The binder covers a helical face and a neighbouring strand of a DUF3343 domain-containing protein from Clostridium intestinale.

The target's sequence is: MKIAYIVVFYSNSECLQLFKILKNKEFDISMIATPCTITAGCSRAIEFTENDLDKVIEEIKSNSIRIRNVYKRVINGKSLRYVLVKI

The starting binder is an antibody Fv: VH: EVQLVESGGGLVQPGGSLRLSCAASGFTIYNYEMHWVRQAPGKGLEWVAYIFLDFDYTSYADSVKGRFTISADTSKNTAYLQMNSLRAEDTAVYYCARTFGLTRRGGRITIPSAIAYWGQGTLVTVSS VL: DIQMTQSPSSLSASVGDRVTITCRASQSIGRALAWYQQKPGKAPKLLIYSASRLESGVPSRFSGSRSGTDFTLTISSLQPEDFATYYCQQGSVNPYTFGQGTKVEIK

Predicted structure:
């Protein structure tokens, strides 16, 4: 089972900044709309896989990128929910 | 059909100010990175700044930070470069430029980085 | 900042020659590399984006390739209209940076 994680931001500009850094380092990432179950706003988030979690967190810290939260996407059959990741 | 028309170049003394305009047609500037790239006489290309309104994002080359301000007016579909505290080394042809469009595919957003369209340029000369 | 080092700075070639221009990034930029052609008094024109993708309307004699941080623009059979200056550009991280250019001249 592929475990997906998302990073959620306070602003789209912070999202774009991290996205370019991670793409430069050839991380397998995608930009998505932030799930409505997490926020009511029209914001963007970065999606990545479990294999990259530690490396992505390291990049966030080393580049001093301000983030709101990191969530783990959990799929149980047809239901989907997001679980906060403590970092 | 995409067109970028720069204006506002001219002769100015060191320490002076100038505002460049880039009138865009054939697309809405909100959805694209709008760039300024300059070229000093006989020299190579130097990236100056861009604005990406969709992301509320601006970025500047170190050589112009604190002196230049990029902005845009969506009602006029025009980007601007306010240049203050001008120096002789700012003498160049200034090009307005635009990247490829942002695309969506299966809920995923692709942000292209290549500059697809260029204006004809406007000459700025900083000389006493 | 990412430095983009082009080589050679200039070259002389004849119509029909195969021309190769290289560009090296000082650090990883993935595939975020574009190639531009510029003729005197004109704005640059996009040739190649994403390291190897040909822009619409650009002749197929132009091609791009990547090996790690080394990027190559190749003109398979040089034509009279190809005498120009060529620039690479990284668009991976800010500030965006250009190589210093390669002037291709008539031999």
């Amino acid at each position: 089972m592929k475990i997906a994680y998302i990073v959620v931001f306070y602003s789209n500009s912070e999202c774009l900044q991290l996205f370019k850094i991670l793409k430069n380092k050839e991380f397998d990432i995608s930009m998505i709309a932030t799930p409505c179950t997490i926020t009511a706003g029209c914001s963007r988030a970065i999606e990545f896989t479990e294999n990259d979690l530690d490396k992505v967190i390291e990049e966030i810290k080393s580049n001093s990128i301000r983030i709101r939260n990191v969530y783990k996407r959990v799929i149980n059959g047809k239901s989907l929910r997001y679980v906060l990741v403590k970092i | 059909e995409v067109q970028l028309v720069e204006s506002g170049g001219g002769l100015v003394q060191p320490g002076g100010s100038l505002r460049l305009s880039c009138a865009a047609s054939g697309f809405t500037i909100y959805n694209y990175e709008m760039h300024w790239v300059r070229q000093a006489p006989g020299k190579g290309l130097e990236w100056v700044a861009y604005i990406f309104l969709d992301f509320d994002y601006t970025s500047y080359a170190d050589s112009v930070k604190g002196r230049f301000t990029i902005s845009a007016d969506t009602s006029k579909n025009t980007a601007y470069l306010q240049m203050n505290s001008l120096r002789a080394e700012d003498t160049a042809v200034y090009y307005c430029a635009r990247t490829f469009g942002l695309t969506r595919r299966g809920g995923r957003i692709t942000i292209p980085s290549a500059i697809a369209y260029w204006g004809q340029g406007t000459l700025v000369t900083v000389s006493s | 900042d990412i430095q983009m080092t082009q080589s050679p700075s200039s070259l002389s070639a004849s119509v029909g020659d195969r021309v190769t221009i290289t560009c090296r990034a000082s650090q990883s930029i993935g595939r975020a590399l574009a190639w531009y052609q510029q003729k005197p008094g004109k704005a640059p024109k996009l040739l190649i984006y994403s390291a190897s993708r040909l822009e619409s309307g650009v002749p197929s004699r132009f091609s791009g390739s990547r090996s790690g941080t080394d990027f190559t623009l190749t003109i398979s059979s040089l034509q009279p209209e190809d005498f120009a200056t060529y620039y690479c550009q990284q668009g991976s991280v800010n500030p965006y940076t250009f190589g210093q250019g390669t002037k291709v001249e008539i031999k």

Every structure here, like every gain, loss or tie, is a computational estimate rather than a measurement. Numbering is sequential along each chain. Binder residues are marked heavy or light, and unmarked residues are the target's. Each trial alters the template, meaning the best design so far.

Heavy Gly107 grazes Met31, Ile32 and Ala33, heavy Ile111 rests against Leu16, Phe19 and Met31, and light Gly30 brushes Asn24 and Glu26. If the binder carried heavy G107N/I111A and light G30P, would it bind more strongly?

No, predicted binding is far weaker, and no reliable pose emerges. Lost hydrophobic bulk or the replacement of flexible glycines could be responsible.

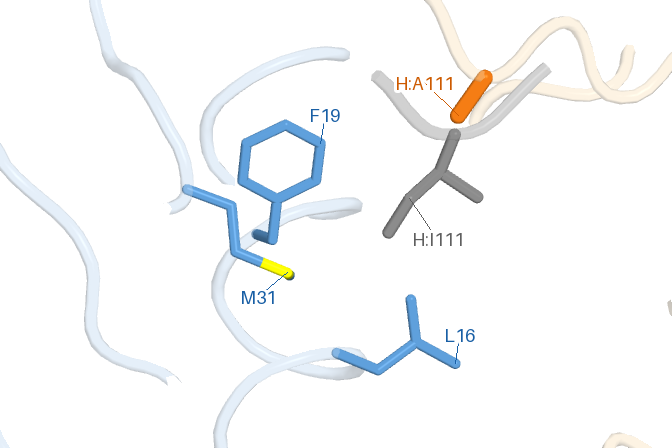
Heavy I111A is laid onto the template's pose, with the old side chain gray, the new one orange, and the target's Leu16, Phe19 and Met31 blue. Throughout, dashed lines are the polar contacts of just the one model drawn; a bond that most other predictions lack is treated as absent in the text.

Light Ala32 has no lasting contact with the target. Does light A32S gain or lose affinity?

It gains predicted affinity and becomes the template. The serine only skims Asn24, so contacts explain little, though a small hydroxyl plausibly suits that polar neighbour.

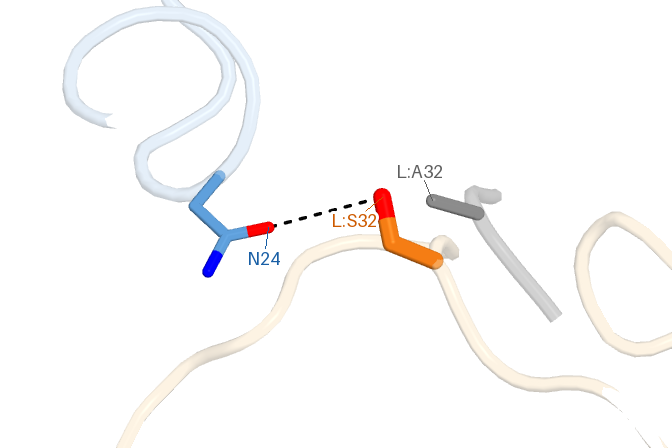
Light A32S is shown with Asn24.

Heavy Tyr50 hydrogen-bonds to Lys20, heavy Gly107 grazes Met31 and Ile32, and light Ser28 bonds to Asn24's backbone. How do heavy Y50D/G107P and light S28D affect the binder?

It probably falls far short of the template, and its placement becomes uncertain. Proline may distort the loop, or the aspartates may be costly to bury.

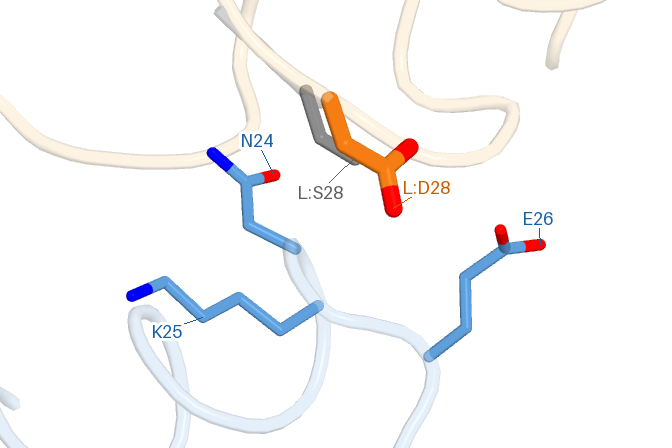
Light S28D is overlaid on the template's pose beside Asn24, Lys25 and Glu26.

Light Ile29 makes glancing contact with Asn24. Would light I29V strengthen binding?

No, modelled binding stays about the same, and the template stands. The valine hydrogen-bonds to Asn24 through its backbone, so side-chain length seems to matter little.

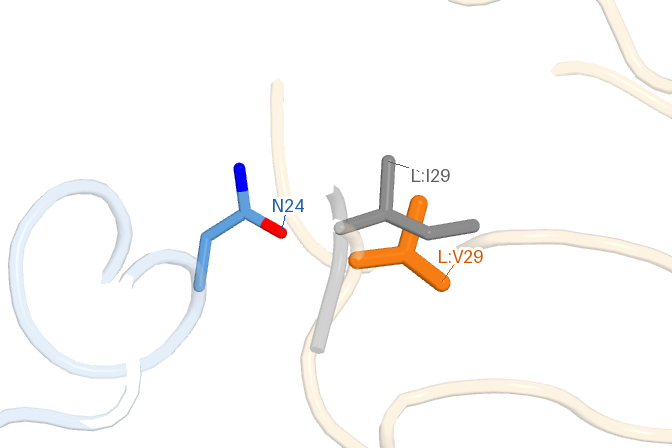
Light I29V appears beside Asn24.

Heavy Ile109 leans on Met31 and pairs backbones with it, heavy Ile111 covers Leu16, Phe19 and Met31, and light Arg53 has no regular partner. Does affinity rise or fall with heavy I109Y/I111L and light R53T?

Predicted affinity falls. Heavy Tyr109 touches Met31 without the backbone bond, heavy Leu111 keeps only Phe19, and light Thr53 stays unengaged. Heavy Arg108 moves its salt bridge from Glu47 to Asp28. A looser hold around Met31 may explain the loss.

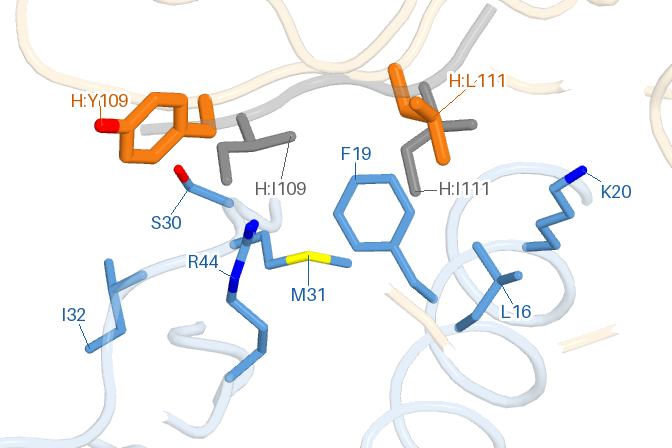
Heavy I109Y/I111L is drawn with target residues including Leu16, Phe19 and Met31.

Heavy Glu33 forms a salt bridge with Lys20, heavy Tyr57 lies against Ser13, Leu16 and Gln17, and light Ser32 skims Asn24. How does the binder fare with heavy E33N/Y57V and light S32I?

It probably underperforms the template. Heavy Asn33 and light Ile32 find no stable partners, and heavy Val57 misses Gln17. Lys20 also loses its hydrogen bonds to heavy Tyr50 and light Tyr96, which likely leaves its charge poorly satisfied.

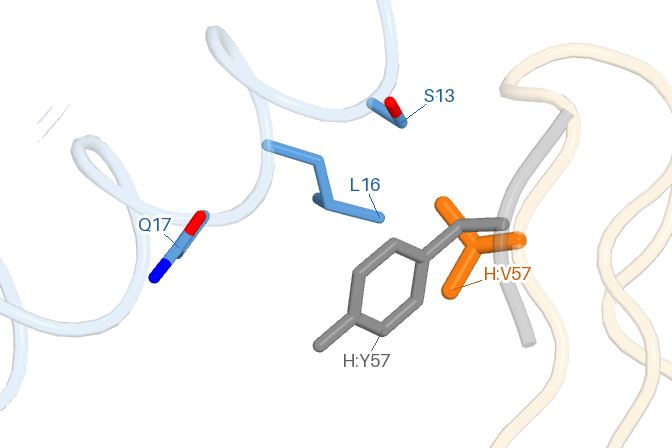
Heavy Y57V is shown with Ser13, Leu16 and Gln17.

Heavy Asp54 forms a salt bridge with Arg44. Would heavy D54P tighten binding?

No, computed binding weakens greatly, with no dependable pose. Proline removes the charge and constrains the backbone, and either change could unseat this loop.

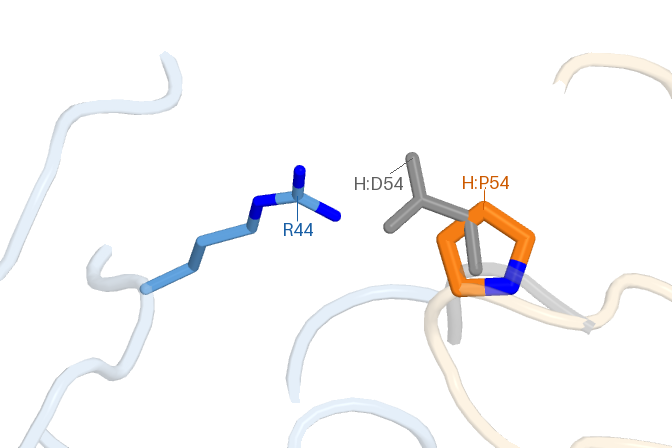
Heavy D54P is overlaid on the template's pose near Arg44.

Heavy Asp54 still pairs with Arg44, heavy Ile109 holds Met31, and heavy Ile111 covers Leu16, Phe19 and Met31. Does heavy D54E/I109Y/I111L gain or lose affinity?

It gains predicted affinity and becomes the template. Heavy Glu54 keeps the salt bridge and bonds to Asn12 through its backbone. The backbone of heavy Tyr109 bonds to Ser30 and Met31, heavy Leu111 meets Phe19, heavy Leu102 settles onto Met31, and heavy Arg108 switches to Asp28. The same swaps at heavy 109 and 111 lose ground alongside light R53T, so the longer acid may help, though keeping light Arg53 could also matter.

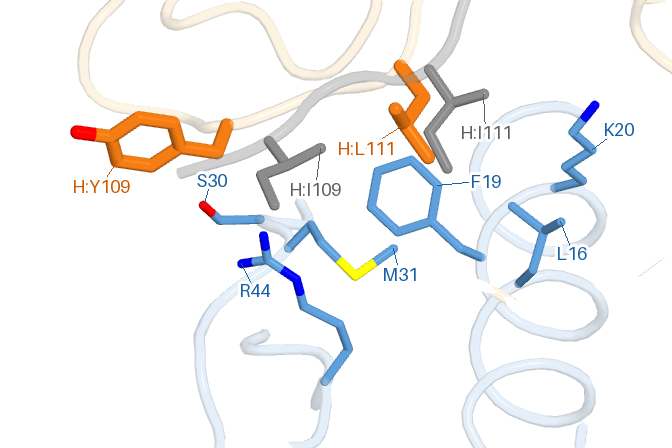
Heavy I109Y/I111L appears with target residues including Phe19, Ser30 and Met31.

Heavy Leu102 touches Met31, while light Ser92 and light Tyr96 hydrogen-bond to Asn24 and Lys20 respectively. What do heavy L102I and light S92R/Y96D do to the binder?

They probably leave it far behind the template. No trustworthy pose results, but replacing both polar partners with differently sized, charged residues may spoil the fit against the helix.

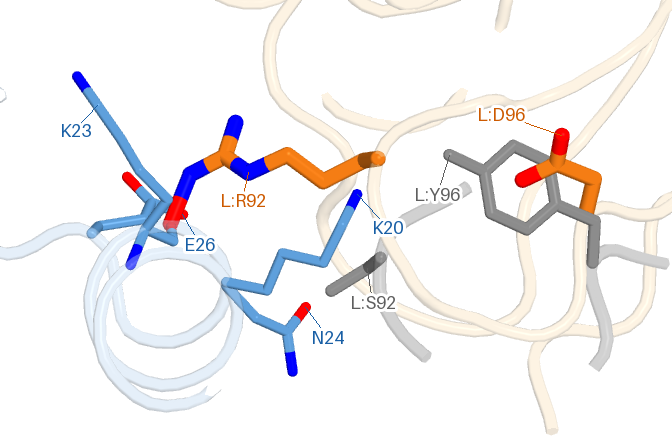
Light S92R/Y96D is drawn with Lys20, Lys23, Asn24 and Glu26.

Heavy Tyr109 bonds through its backbone to Ser30 and Met31, heavy Thr110 bonds to Lys23, and light Tyr96 to Lys20. Would heavy Y109W/T110S with light Y96L strengthen binding?

No, it is expected to weaken sharply. Heavy Trp109 keeps the backbone bonds, but heavy Ser110 merely brushes Phe19 and Lys23. Light Leu96 has no hydroxyl to offer Lys20, which also loses heavy Tyr50. The missing bonds to these lysines are a likely cause.

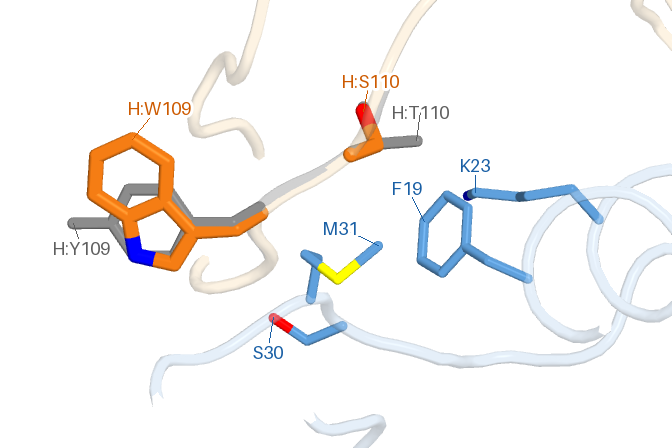
Heavy Y109W/T110S is shown with Phe19, Lys23, Ser30 and Met31.

Heavy Leu102 sits against Met31. Does heavy L102Q raise or lower affinity?

It lowers computed affinity. The glutamine leaves Met31 to hydrogen-bond with Arg44, while heavy Glu54 loses its bond to Asn12 and heavy Tyr109 its bond to Ser30. Nonpolar contact appears more valuable here than the new polar link.

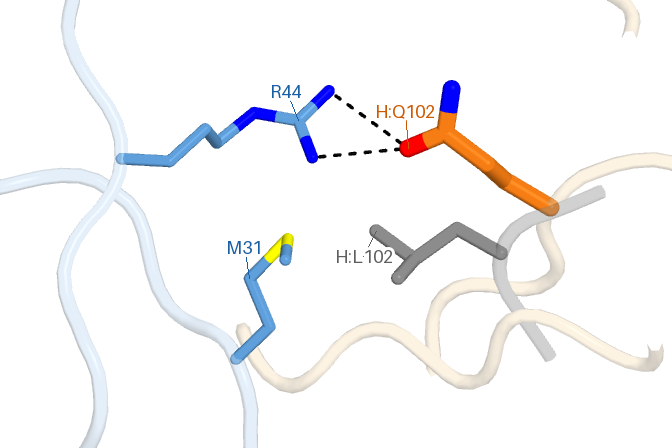
Heavy L102Q appears with Met31 and Arg44.

Heavy Tyr50 bonds to Lys20, the backbone of heavy Tyr109 to Ser30 and Met31, and that of light Ser28 to Asn24. How does heavy Y50S/Y109F with light S28G compare with the template?

It probably does worse. Heavy Phe109 and light Gly28 preserve the backbone bonds, but heavy Ser50 no longer reaches Lys20. Heavy Phe52 leaves Leu16 and heavy Tyr57 leaves Gln17, suggesting that heavy Tyr50 may also brace its neighbours.

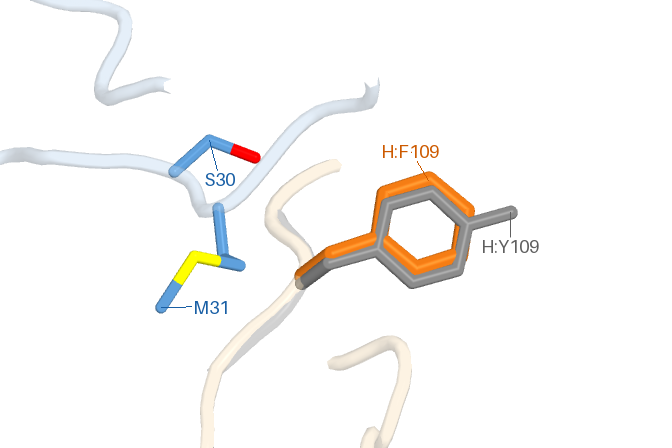
Heavy Y109F is drawn beside Ser30 and Met31.

Light Ile29 grazes Asn24, while light Gly91 and light Pro95 make no consistent contact. Would light I29V/G91Q/P95S make binding stronger?

Yes, predicted binding strengthens, and this becomes the template. Light Val29 still grazes Asn24, and light Ser95 stays unengaged. Asn24 now bonds to light Ser32 and the backbone of light Gln91 in place of light Ser28 and light Ser92, and light Val93 meets Gln17 and Lys20. The loops may be settling more snugly, though no single swap can take the credit.

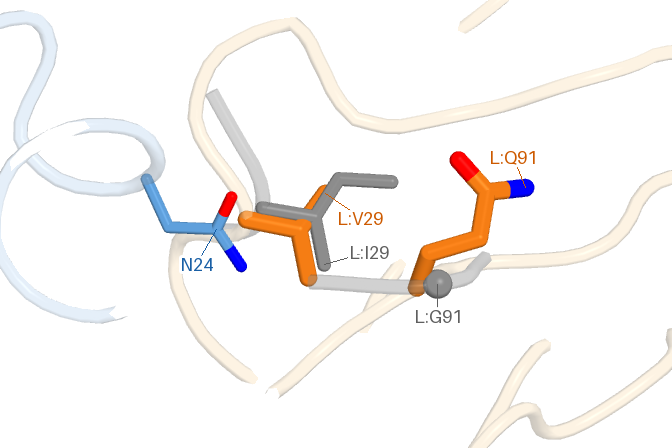
Light I29V/G91Q is shown with Asn24.

Light Gly30 pairs its backbone with that of Asn24. Does light G30S gain or lose affinity?

It loses a great deal of predicted affinity. The serine presses against Asn24 and Glu26 without the backbone bond, and light Gln91 loses its bond too. This turn probably depends on glycine's small size or flexibility.

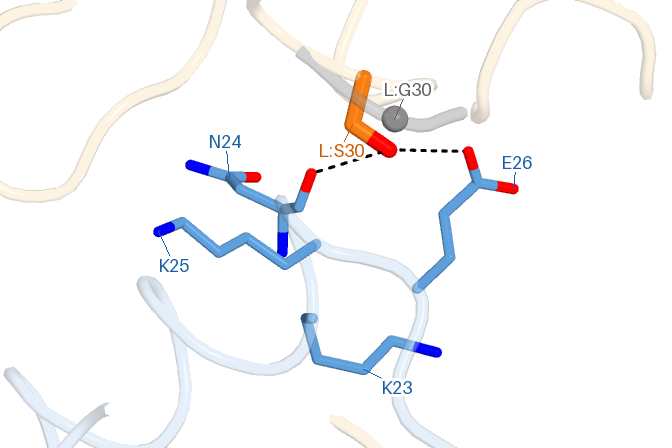
Light G30S appears with Lys23, Asn24, Lys25 and Glu26.

Heavy Glu54 engages Asn12 and Arg44, heavy Leu111 touches Phe19 and bonds through its backbone to Lys23, and light Ser32 bonds to Asn24. How do heavy E54D/L111F and light S32R affect the binder?

It probably underperforms by a wide margin. Heavy Asp54 keeps only Arg44, and heavy Phe111 spreads over Leu16, Phe19, Lys20 and Met31 as heavy Leu102 loses Met31. Light Arg32 abandons Asn24 and crowds Lys20, so repulsion between positive charges may contribute.

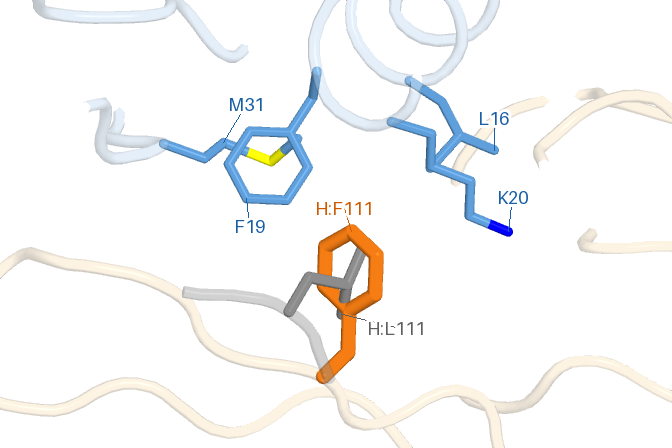
Heavy L111F is drawn with Leu16, Phe19, Lys20 and Met31.

Heavy Arg108 forms a salt bridge with Asp28 and bonds to Ile29's backbone. Would heavy R108Y strengthen binding?

No, modelled binding weakens. The tyrosine lies on Ser30 and Ile32 and bonds to Glu47, while heavy Leu102 slips off Met31. The new contacts apparently cannot repay the lost charge pair and packing.

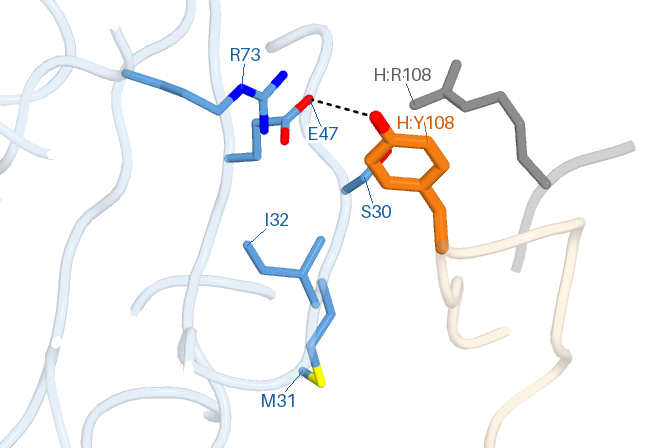
Heavy R108Y, with the old binder laid onto the new pose, is shown with Ser30, Met31, Ile32, Glu47 and Arg73.

The best design overall carries heavy D54E/I109Y/I111L and light I29V/A32S/G91Q/P95S, and is predicted to bind far better than the starting binder.

Its sequence is: VH: EVQLVESGGGLVQPGGSLRLSCAASGFTIYNYEMHWVRQAPGKGLEWVAYIFLEFDYTSYADSVKGRFTISADTSKNTAYLQMNSLRAEDTAVYYCARTFGLTRRGGRYTLPSAIAYWGQGTLVTVSS VL: DIQMTQSPSSLSASVGDRVTITCRASQSVGRSLAWYQQKPGKAPKLLIYSASRLESGVPSRFSGSRSGTDFTLTISSLQPEDFATYYCQQQSVNSYTFGQGTKVEIK

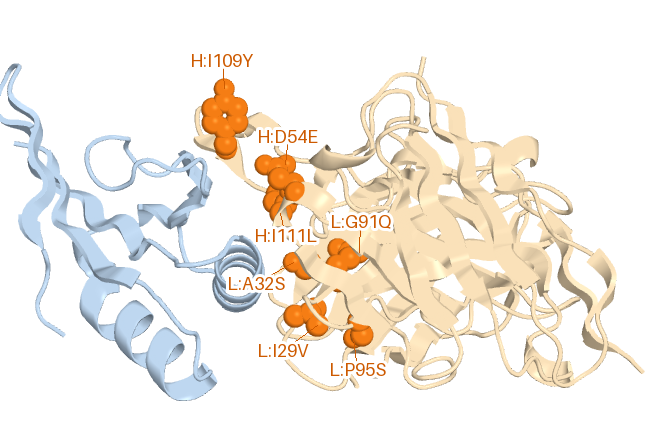
The whole final complex has the target pale blue, the binder pale orange, and the side chains that differ from the start as orange spheres.

Against this target, the predictions favor a hydrophobic centre ringed by matched polar groups. Heavy Phe52, Phe55 and Tyr57 cover the target's Leu16, while leucines at heavy 102 and 111 meet Met31 and Phe19. Heavy 109 pairs backbones with Met31, a bond that several large side chains can support. The preferred charge partners are an acid at heavy 54 for Arg44 and arginine at heavy 108 for Asp28. Lys20 is best served by heavy Glu33 and tyrosines at heavy 50 and light 96, and Asn24 by glycine at light 30, serine at light 32 and the backbone of light Gln91.

The predictions disfavor proline at heavy 54, glutamine at heavy 102, tyrosine at heavy 108 and even a side chain as small as serine's at light 30. Less certainly, since those swaps come in groups, they also argue against stripping Lys20 of its partners or placing a positive charge beside it.